# Substitutions in a minibinder against a LytTR family transcriptional regulator

The target was a LytTR family transcriptional regulator from *Odoribacter splanchnicus*.

Target sequence, possibly a single domain: MDKSSRQNKWNEVTHIIRQNEYIFIYYINAQREILEVEQYSLNSLLLYNENFVRVNYNTIVNKKFINSIHRIRRKIVLLIDKTEVVVSRRKSYYFK

Starting binder sequence: SNPSAASLEAARRLAKVVQEGIEKMKARSGEVDKNGEKVLSPKQKRRVISVLRDEARETSNPAIKAVIERIISQLQ

Folding the sequences together gives this model.
């Protein structure tokens, strides 16, 4: 039984994206898991890791995996896997 | 009128997911009550309440709103 692997999977999440009725969970190893919106909400998933931050209506990022923050025209969070996430104006206060 | 079975099931599911999230937070807390049981830190408690209030504002399901209000009441 590989309990420690199951318990730690949330620590390996880089970001979570909601699209329509699905929630996509992305891992540092580039794997993806799919959940249904009816069974989970984005907000409830914030409780699974204190480093999860909702950066716009559809996206949670893991602060541990943010590489840089760019503030040219819109705030863009660049994750260590090179994914770029746009921060909504409402959520921008959390990054400055 | 009475909430539908689907509405109640969604609320039960949310409660389970929220409780699982709270237990994971407690495991990382380092704070204990007078009985030695792990409890949420004040910062963690504020985060849980903030997240739950956002969910209550976004949902149109009154059973979910009721579950959220009950959980917040238990935390305060």
């Amino acid at each position: 039984m590989d309990k420690s692997s199951r318990q730690n999977k949330w620590n390996e999440v880089t970001h979570i994206i909601r699209q329509n009725e699905y929630i996509f969970i992305y891992y540092i190893n580039a794997q993806r898991e799919i959940l249904e919106v009816e069974q989970y909400s984005l907000n409830s998933l914030l409780l699974y890791n204190e480093n999860f931050v909702r950066v716009n209506y559809n996206t949670i990022v893991n602060k541990k995996f943010i590489n840089s923050i760019h503030r040219i025209r819109r705030k863009i969070v660049l994750l260590i896997d090179k994914t770029e996430v746009v921060v909504s104006r409402r959520k921008s206060y959390y990054f400055k | 009128s009475n909430p539908s079975a689907a509405s109640l099931e969604a609320a039960r599911r949310l409660a389970k997911v929220v409780q699982e999230g709270i237990e994971k937070m407690k495991a990382r807390s380092g704070e204990v009550d007078k009985n030695g049981e792990k409890v949420l830190s004040p910062k963690q408690k504020r985060r849980v309440i903030s997240v739950l209030r956002d969910e209550a504002r976004e949902t149109s399901n009154p059973a979910i709103k009721a579950v959220i209000e009950r959980i917040i009441s238990q935390l305060q």

All structures and binding effects were computed rather than measured, and may be mistaken.

## E55Y

The E55Y mutant, changed in the binder's second helix, was less likely to bind, by the model, than the starting design, which remained the baseline. Glutamate had hydrogen-bonded to target S41 and N43. Tyrosine lay against both but bonded only to S41, and binder V51 also lost contact with N43. The bulky ring probably suited the space around that asparagine less well.

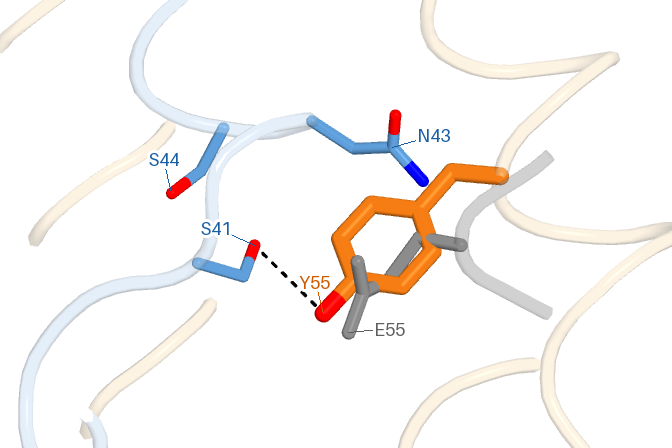
E55Y is shown with the old side chain in gray, the new one in orange, and target S41, N43 and S44 in blue. Dashes in these pictures mark polar contacts in a single prediction; a bond that most other predictions lack is treated as absent in the text.

## V17P, R57L and E58V

Together, V17P, R57L and E58V were expected to give a weaker binder. In helix 1, proline kept the contact with target Y40 and the backbone hydrogen bond to Y48, but no longer rested against Y48. In helix 2, L57 removed a positive charge near target R90, while V58 gave up a hydrogen bond to target N43 and a salt bridge to R54. Either those losses or proline's tendency to distort helices could have been responsible.

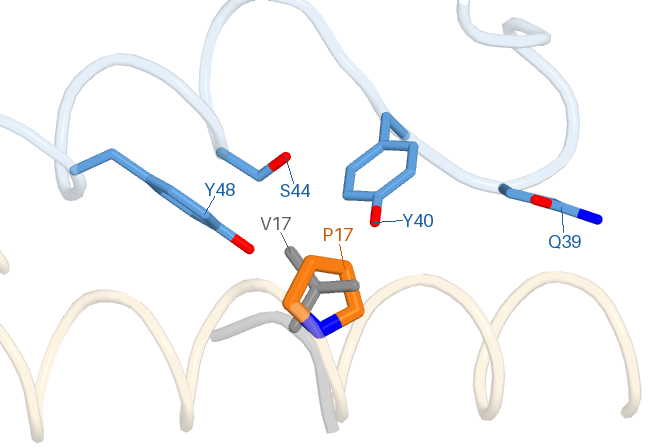
V17P is shown with target Q39, Y40, S44 and Y48.

## E55K

E55K made the design far less likely to bind, by the model. Where glutamate had bonded to target S41 and N43, lysine left the binder without a reliable placement. Its ammonium group cannot accept hydrogen bonds, which may explain the loss.

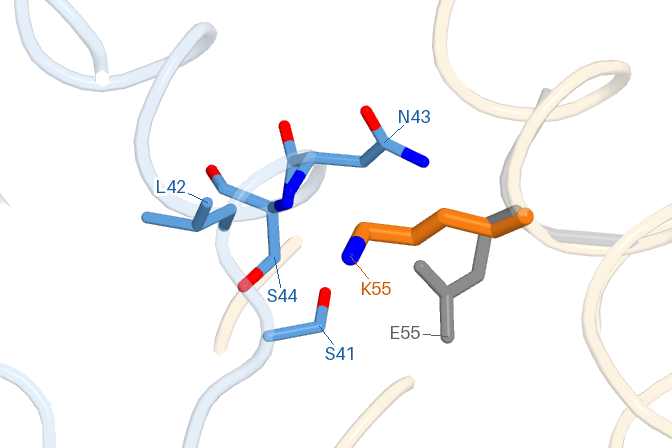
E55K is overlaid on the earlier design's pose, beside target S41, L42, N43 and S44.

## L14F

With L14F in helix 1, the mutant was expected to be a stronger binder, and it became the baseline. Leucine and phenylalanine both only grazed target S41 and S44, so the contacts did not explain the gain.

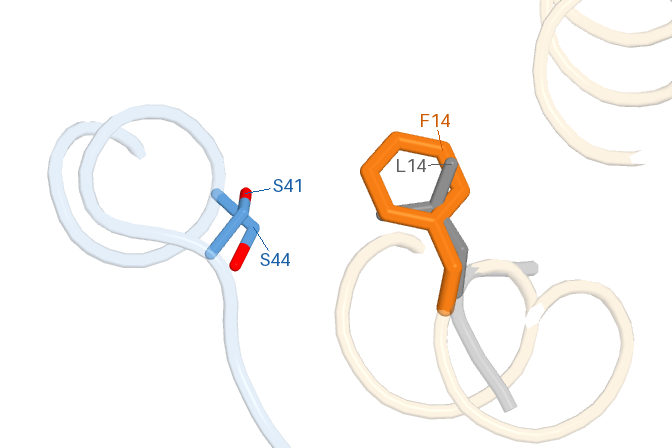
L14F appears beside target S41 and S44.

## E55R

A much weaker binder was expected from E55R. No dependable complex emerged once arginine replaced the glutamate that had bonded to target S41 and N43. Like lysine, arginine is long, positive and a hydrogen-bond donor, apparently a poor match for this polar patch.

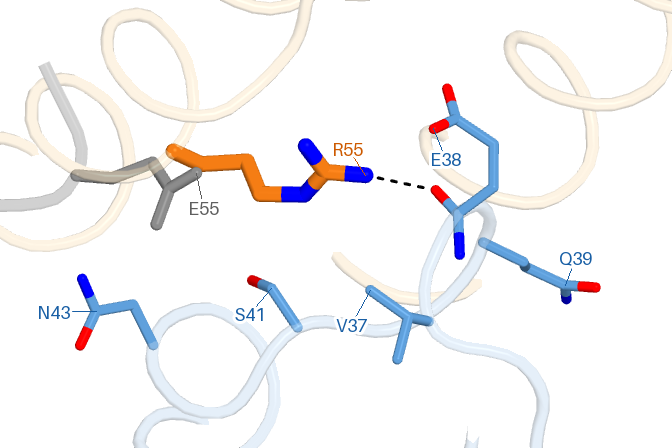
E55R is shown with target V37, E38, Q39, S41 and N43.

## E58I

By the model, the E58I mutant was far less likely to bind. Glutamate had linked helix 2 to target R54 through a salt bridge and to N43 through a hydrogen bond. Isoleucine merely brushed N43, and binder E55 lost its own bond to that residue. This single substitution suggested that the carboxylate supported a polar network that a hydrocarbon side chain could not maintain.

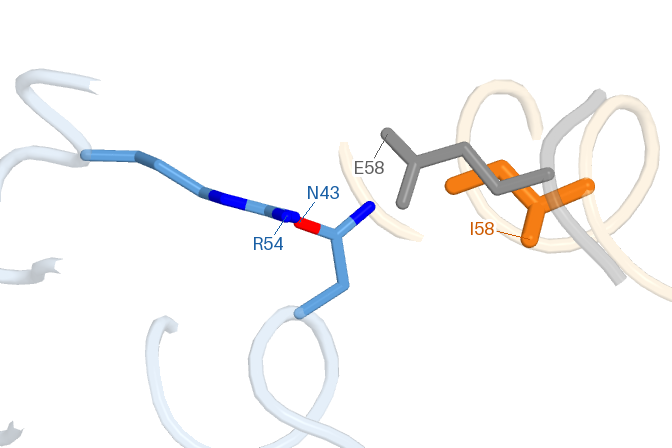
E58I appears with target N43 and R54.

## K24R

K24R, in helix 1, made the design more likely to bind, by the model, and was carried forward. Arginine preserved lysine's contact with target Y48 and added a hydrogen bond to the backbone of target Q7. Its longer reach and broad guanidinium group plausibly allowed it to do both at once.

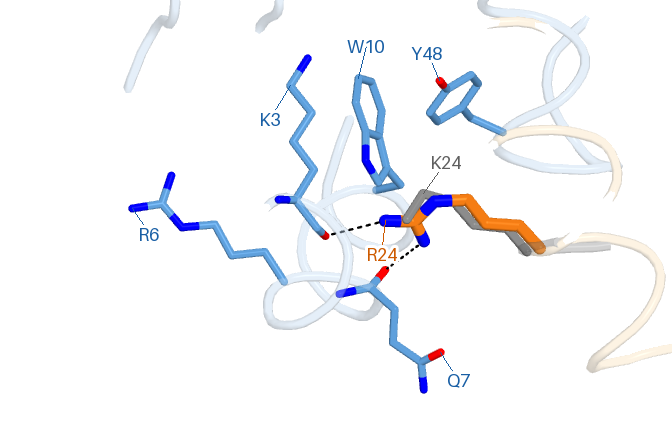
K24R is shown among target K3, R6, Q7, W10 and Y48.

## V18M

The V18M mutant was expected to be a weaker binder. Valine, in helix 1, had rested against target L47, and methionine reached S44 as well. The wider contact may not have repaid the cost of fitting in a longer, more flexible side chain.

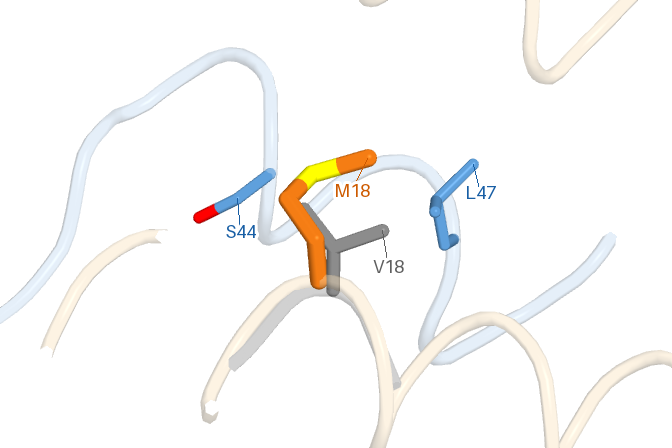
V18M appears beside target S44 and L47.

## R28Y

R28Y left the design about as likely to bind, by the model, and was not kept. A salt bridge from helix 1 to target E50 gave way to glancing contacts with target Q7 and N11. The bridge seemed to contribute little, as is common for ion pairs open to water.

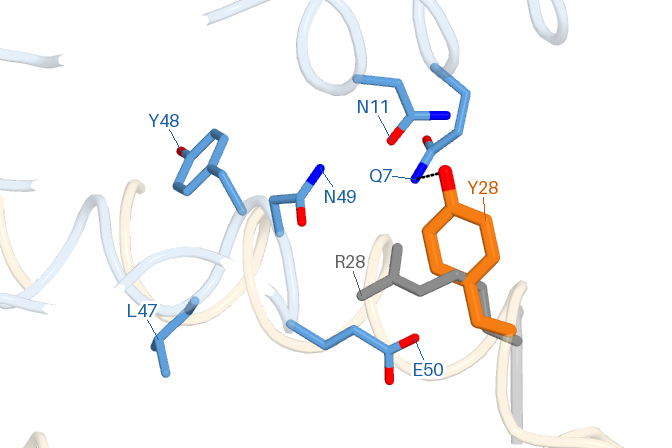
R28Y is shown with target residues including Q7, N11 and E50.

## R13Y, V17A and V32K

The combination of R13Y, V17A and V32K was expected to be a stronger binder and became the baseline. Binder position 13 exchanged a hydrogen bond to the backbone of target E38 for tyrosine packing against Q39. Alanine kept the contact with target Y40 and the backbone hydrogen bond to Y48, though it no longer lay against Y48. Loop position 32 made no lasting target contact before or after, and binder E55 settled against target N43.

No substitution could be credited alone. Since both alanine here and proline earlier gave up the Y48 packing, that loss did not by itself decide the outcome.

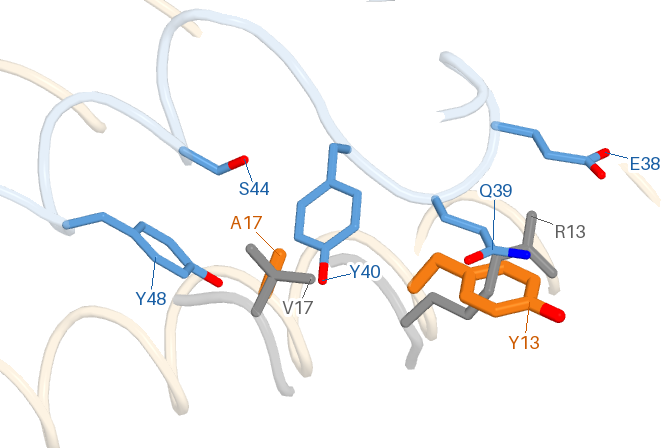
V17A and R13Y are shown with target E38, Q39, Y40, S44 and Y48.

## E23R

Expected binding was essentially unchanged by E23R, and the baseline stood. Neither side chain at this helix 1 position engaged the target consistently. Binder E20 lost its hydrogen bond to target Y48, hinting that this bond was dispensable.

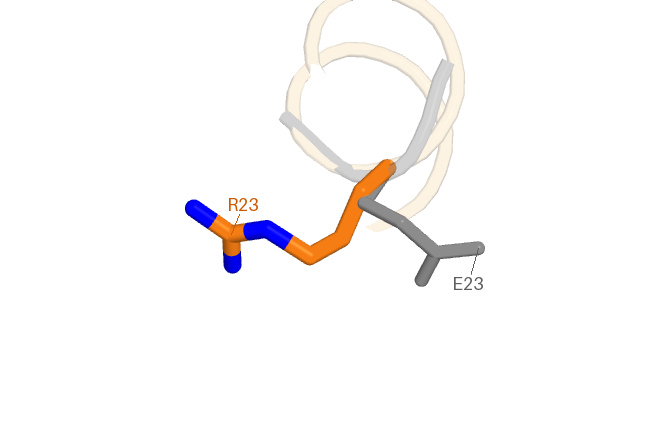
E23R is shown with no target residue near enough to be drawn.

## A10R, V48T and A66E

The mutant carrying A10R, V48T and A66E was about as likely to bind as the baseline, by the model, and was set aside. Binder R10 formed a new salt bridge with target E38, T48 sat more closely against target L47 than valine had, and position 66 in helix 3 stayed out of the interface. Binder F14 and V18 also gained packing against target S44 and L47, respectively. The contacts left unexplained why these additions brought no net benefit.

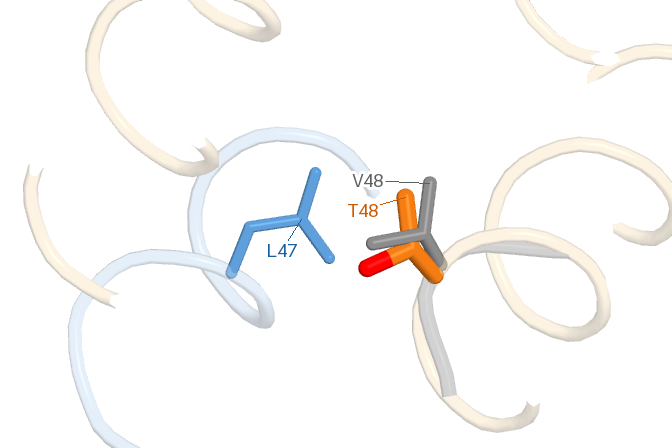
V48T appears beside target L47.

## G21F

G21F was expected to produce a far weaker binder. Glycine in helix 1 had lain just within reach of target L47 and Y48, and with phenylalanine the binder could not be positioned with confidence. The helix probably passed too close to the target there to admit a ring.

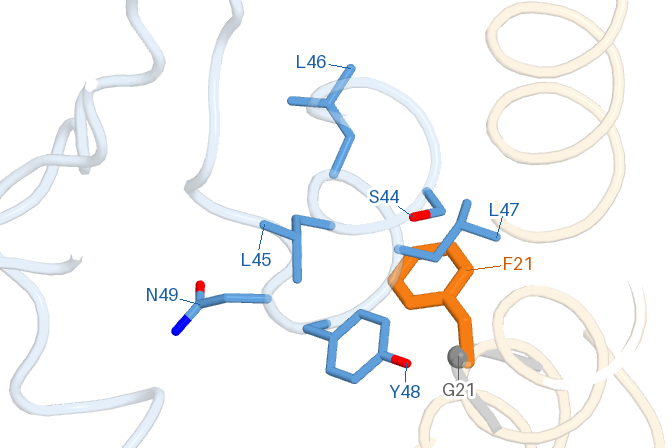
G21F is overlaid on the earlier design's pose, beside target residues S44 through N49.

## Y13W, V51F and E55Q

With Y13W, V51F and E55Q, binding became far less likely, by the model. In the baseline, Y13 had met target Q39, V51 had nestled among target N43, L46 and L47, and E55 had bonded to N43. The mutant had no trustworthy bound arrangement. Crowding at position 51 and loss of charge at 55 were plausible causes, but neither could be separated from the larger ring at 13.

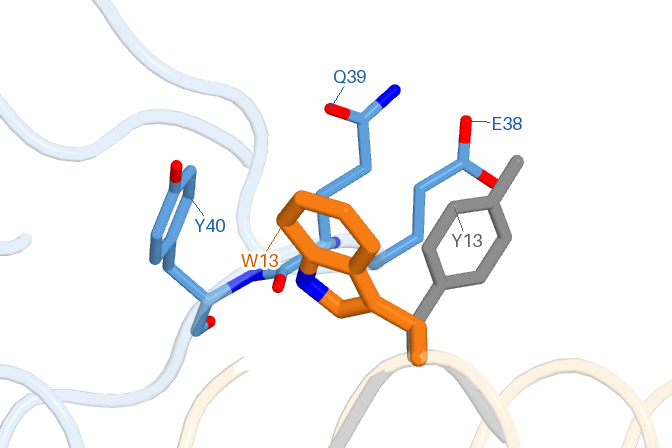
Y13W is overlaid on the earlier design's pose, with target E38, Q39 and Y40.

## R24H, V51T and R57Y

A weaker binder was expected when R24H, V51T and R57Y were combined. Histidine kept arginine's contact with target Y48 and also leaned on Q7. Threonine retained valine's contacts with target N43, L46 and L47, while Y57 removed the charge near target R90 without finding a partner.

Elsewhere, binder F14 and V18 gained packing against target S44 and L47, and binder Q44 bonded to target E50. The contacts thus offered no clear cause, although placing threonine's hydroxyl against leucines may have been costly.

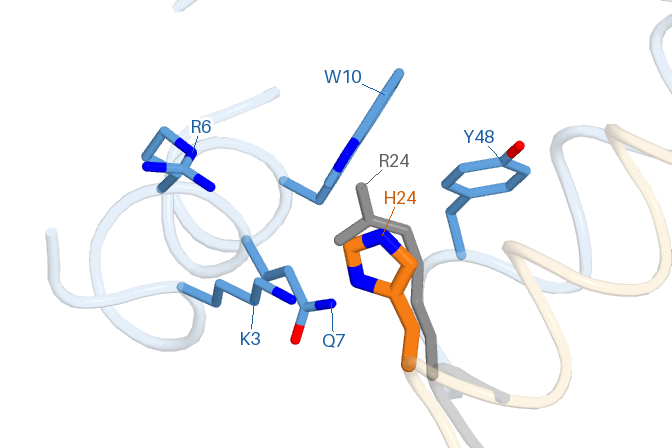
R24H is shown among target K3, R6, Q7, W10 and Y48.

## E55K on the updated baseline

Made on the updated baseline, E55K was again far less likely to bind, by the model. Glutamate had lain against target N43 and hydrogen-bonded to it, whereas lysine left the binder's position uncertain. The gains made elsewhere did not offset this charge reversal.

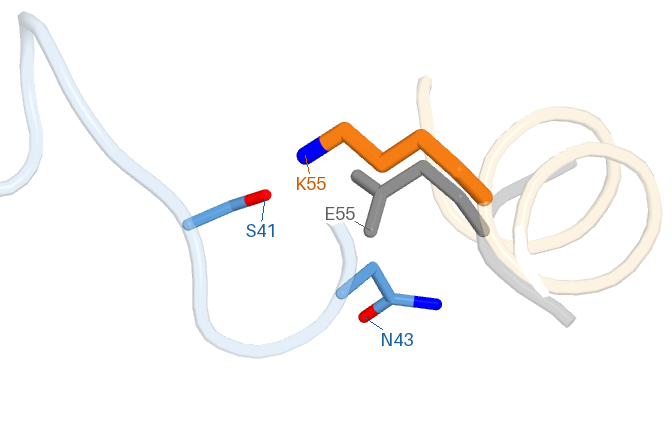
E55K appears with target S41 and N43.

## E55R on the updated baseline

E55R on the same baseline was expected to be a much weaker binder. Replacing the glutamate that bonded to target N43 once more gave no credible complex. The agreement between lysine and arginine across backgrounds strengthened the inference that this site disfavored a long, positive side chain.

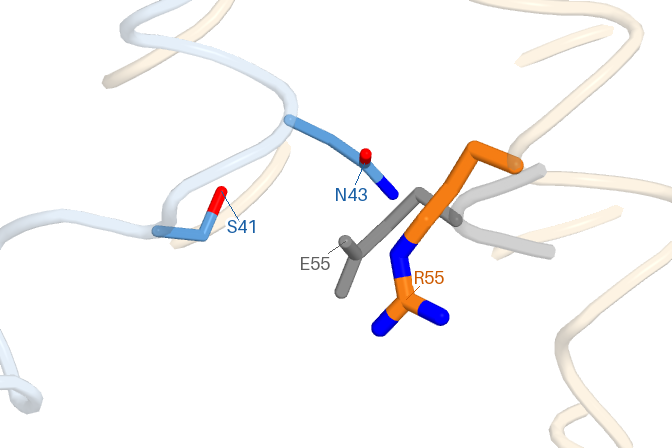
E55R appears with target S41 and N43.

## M25Q, R28K and V48T

The M25Q, R28K and V48T mutant was expected to be neither stronger nor weaker as a binder, and was not adopted. Glutamine loosened methionine's contact with target L47, while binder T48 and V18 closed in on that leucine and F14 on target S44. K28 formed a salt bridge with target E50, which arginine had only skimmed in this baseline, and binder R47 lost its bond to the backbone of target N49. The gains and losses may have cancelled.

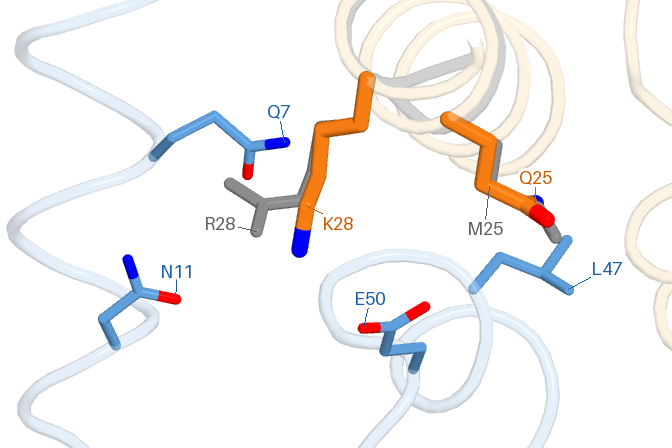
R28K and M25Q are shown with target Q7, N11, L47 and E50.

## E20N

After E20N, the design was about equally likely to bind, by the model, and the baseline was retained. Glutamate in helix 1 had rested on target Y48 and hydrogen-bonded to it, but the shorter asparagine scarcely reached it. Binder E55 meanwhile regained a bond to target S41. Either the Y48 interaction mattered little or the regained bond compensated.

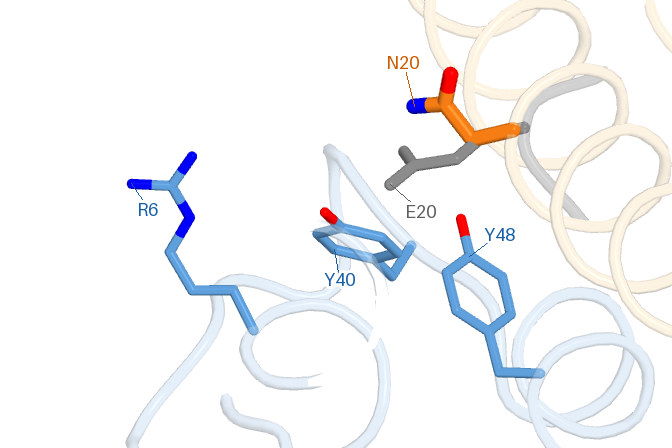
E20N is shown with target R6, Y40 and Y48.

## The final design

The best design carried R13Y, L14F, V17A, K24R and V32K. It was far more likely to bind than the starting design, by the model, and its interface was predicted with confidence.

Final binder sequence: SNPSAASLEAARYFAKAVQEGIERMKARSGEKDKNGEKVLSPKQKRRVISVLRDEARETSNPAIKAVIERIISQLQ

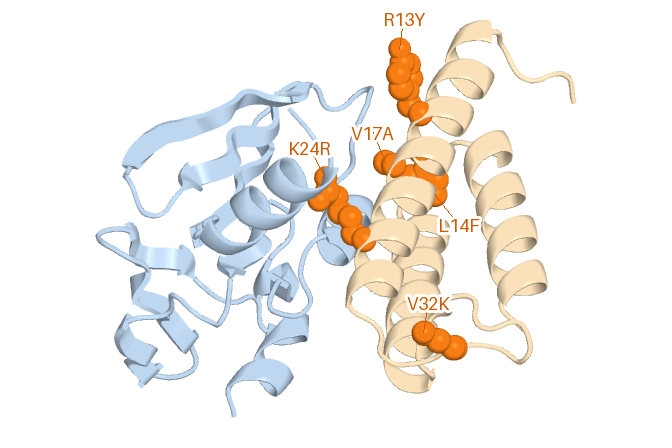
The final complex is shown with the target in pale blue, the binder in pale orange, and the side chains that differ from the start as orange spheres.

## What this target wanted from a binder

On binder helix 2, the predictions favored glutamates at 55 and 58, both hydrogen-bonded to target N43, with E58 also paired with target R54. Beside them, a compact valine at 51 fitted against target N43, L46 and L47, although it was never varied alone. Binder R47 bonded to the backbone of target L46, N49 and F52, and went untested.

On helix 1, the predictions favored phenylalanine at 14 and arginine at 24, each supported by a single substitution. R24 still lay against target Y48 in the final complex, though its bond to Q7 had not persisted. Tyrosine at 13 against target Q39 and alanine at 17 against target Y40 were favored only as a group with V32K. Binder M25 covered target L47 and E20 bonded to target Y48, but these positions, like 23, 28 and 48, tolerated the substitutions tried.

The predictions most strongly disfavored a positive charge at binder position 55, a hydrophobic replacement for E58 and a bulky ring in place of G21. Tyrosine at 55 and methionine in place of V18 carried smaller penalties. Added contacts did not reliably improve predicted binding, which was best served by keeping the acidic pair at target N43 and small side chains where helix 1 passed closest to target L47 and Y48.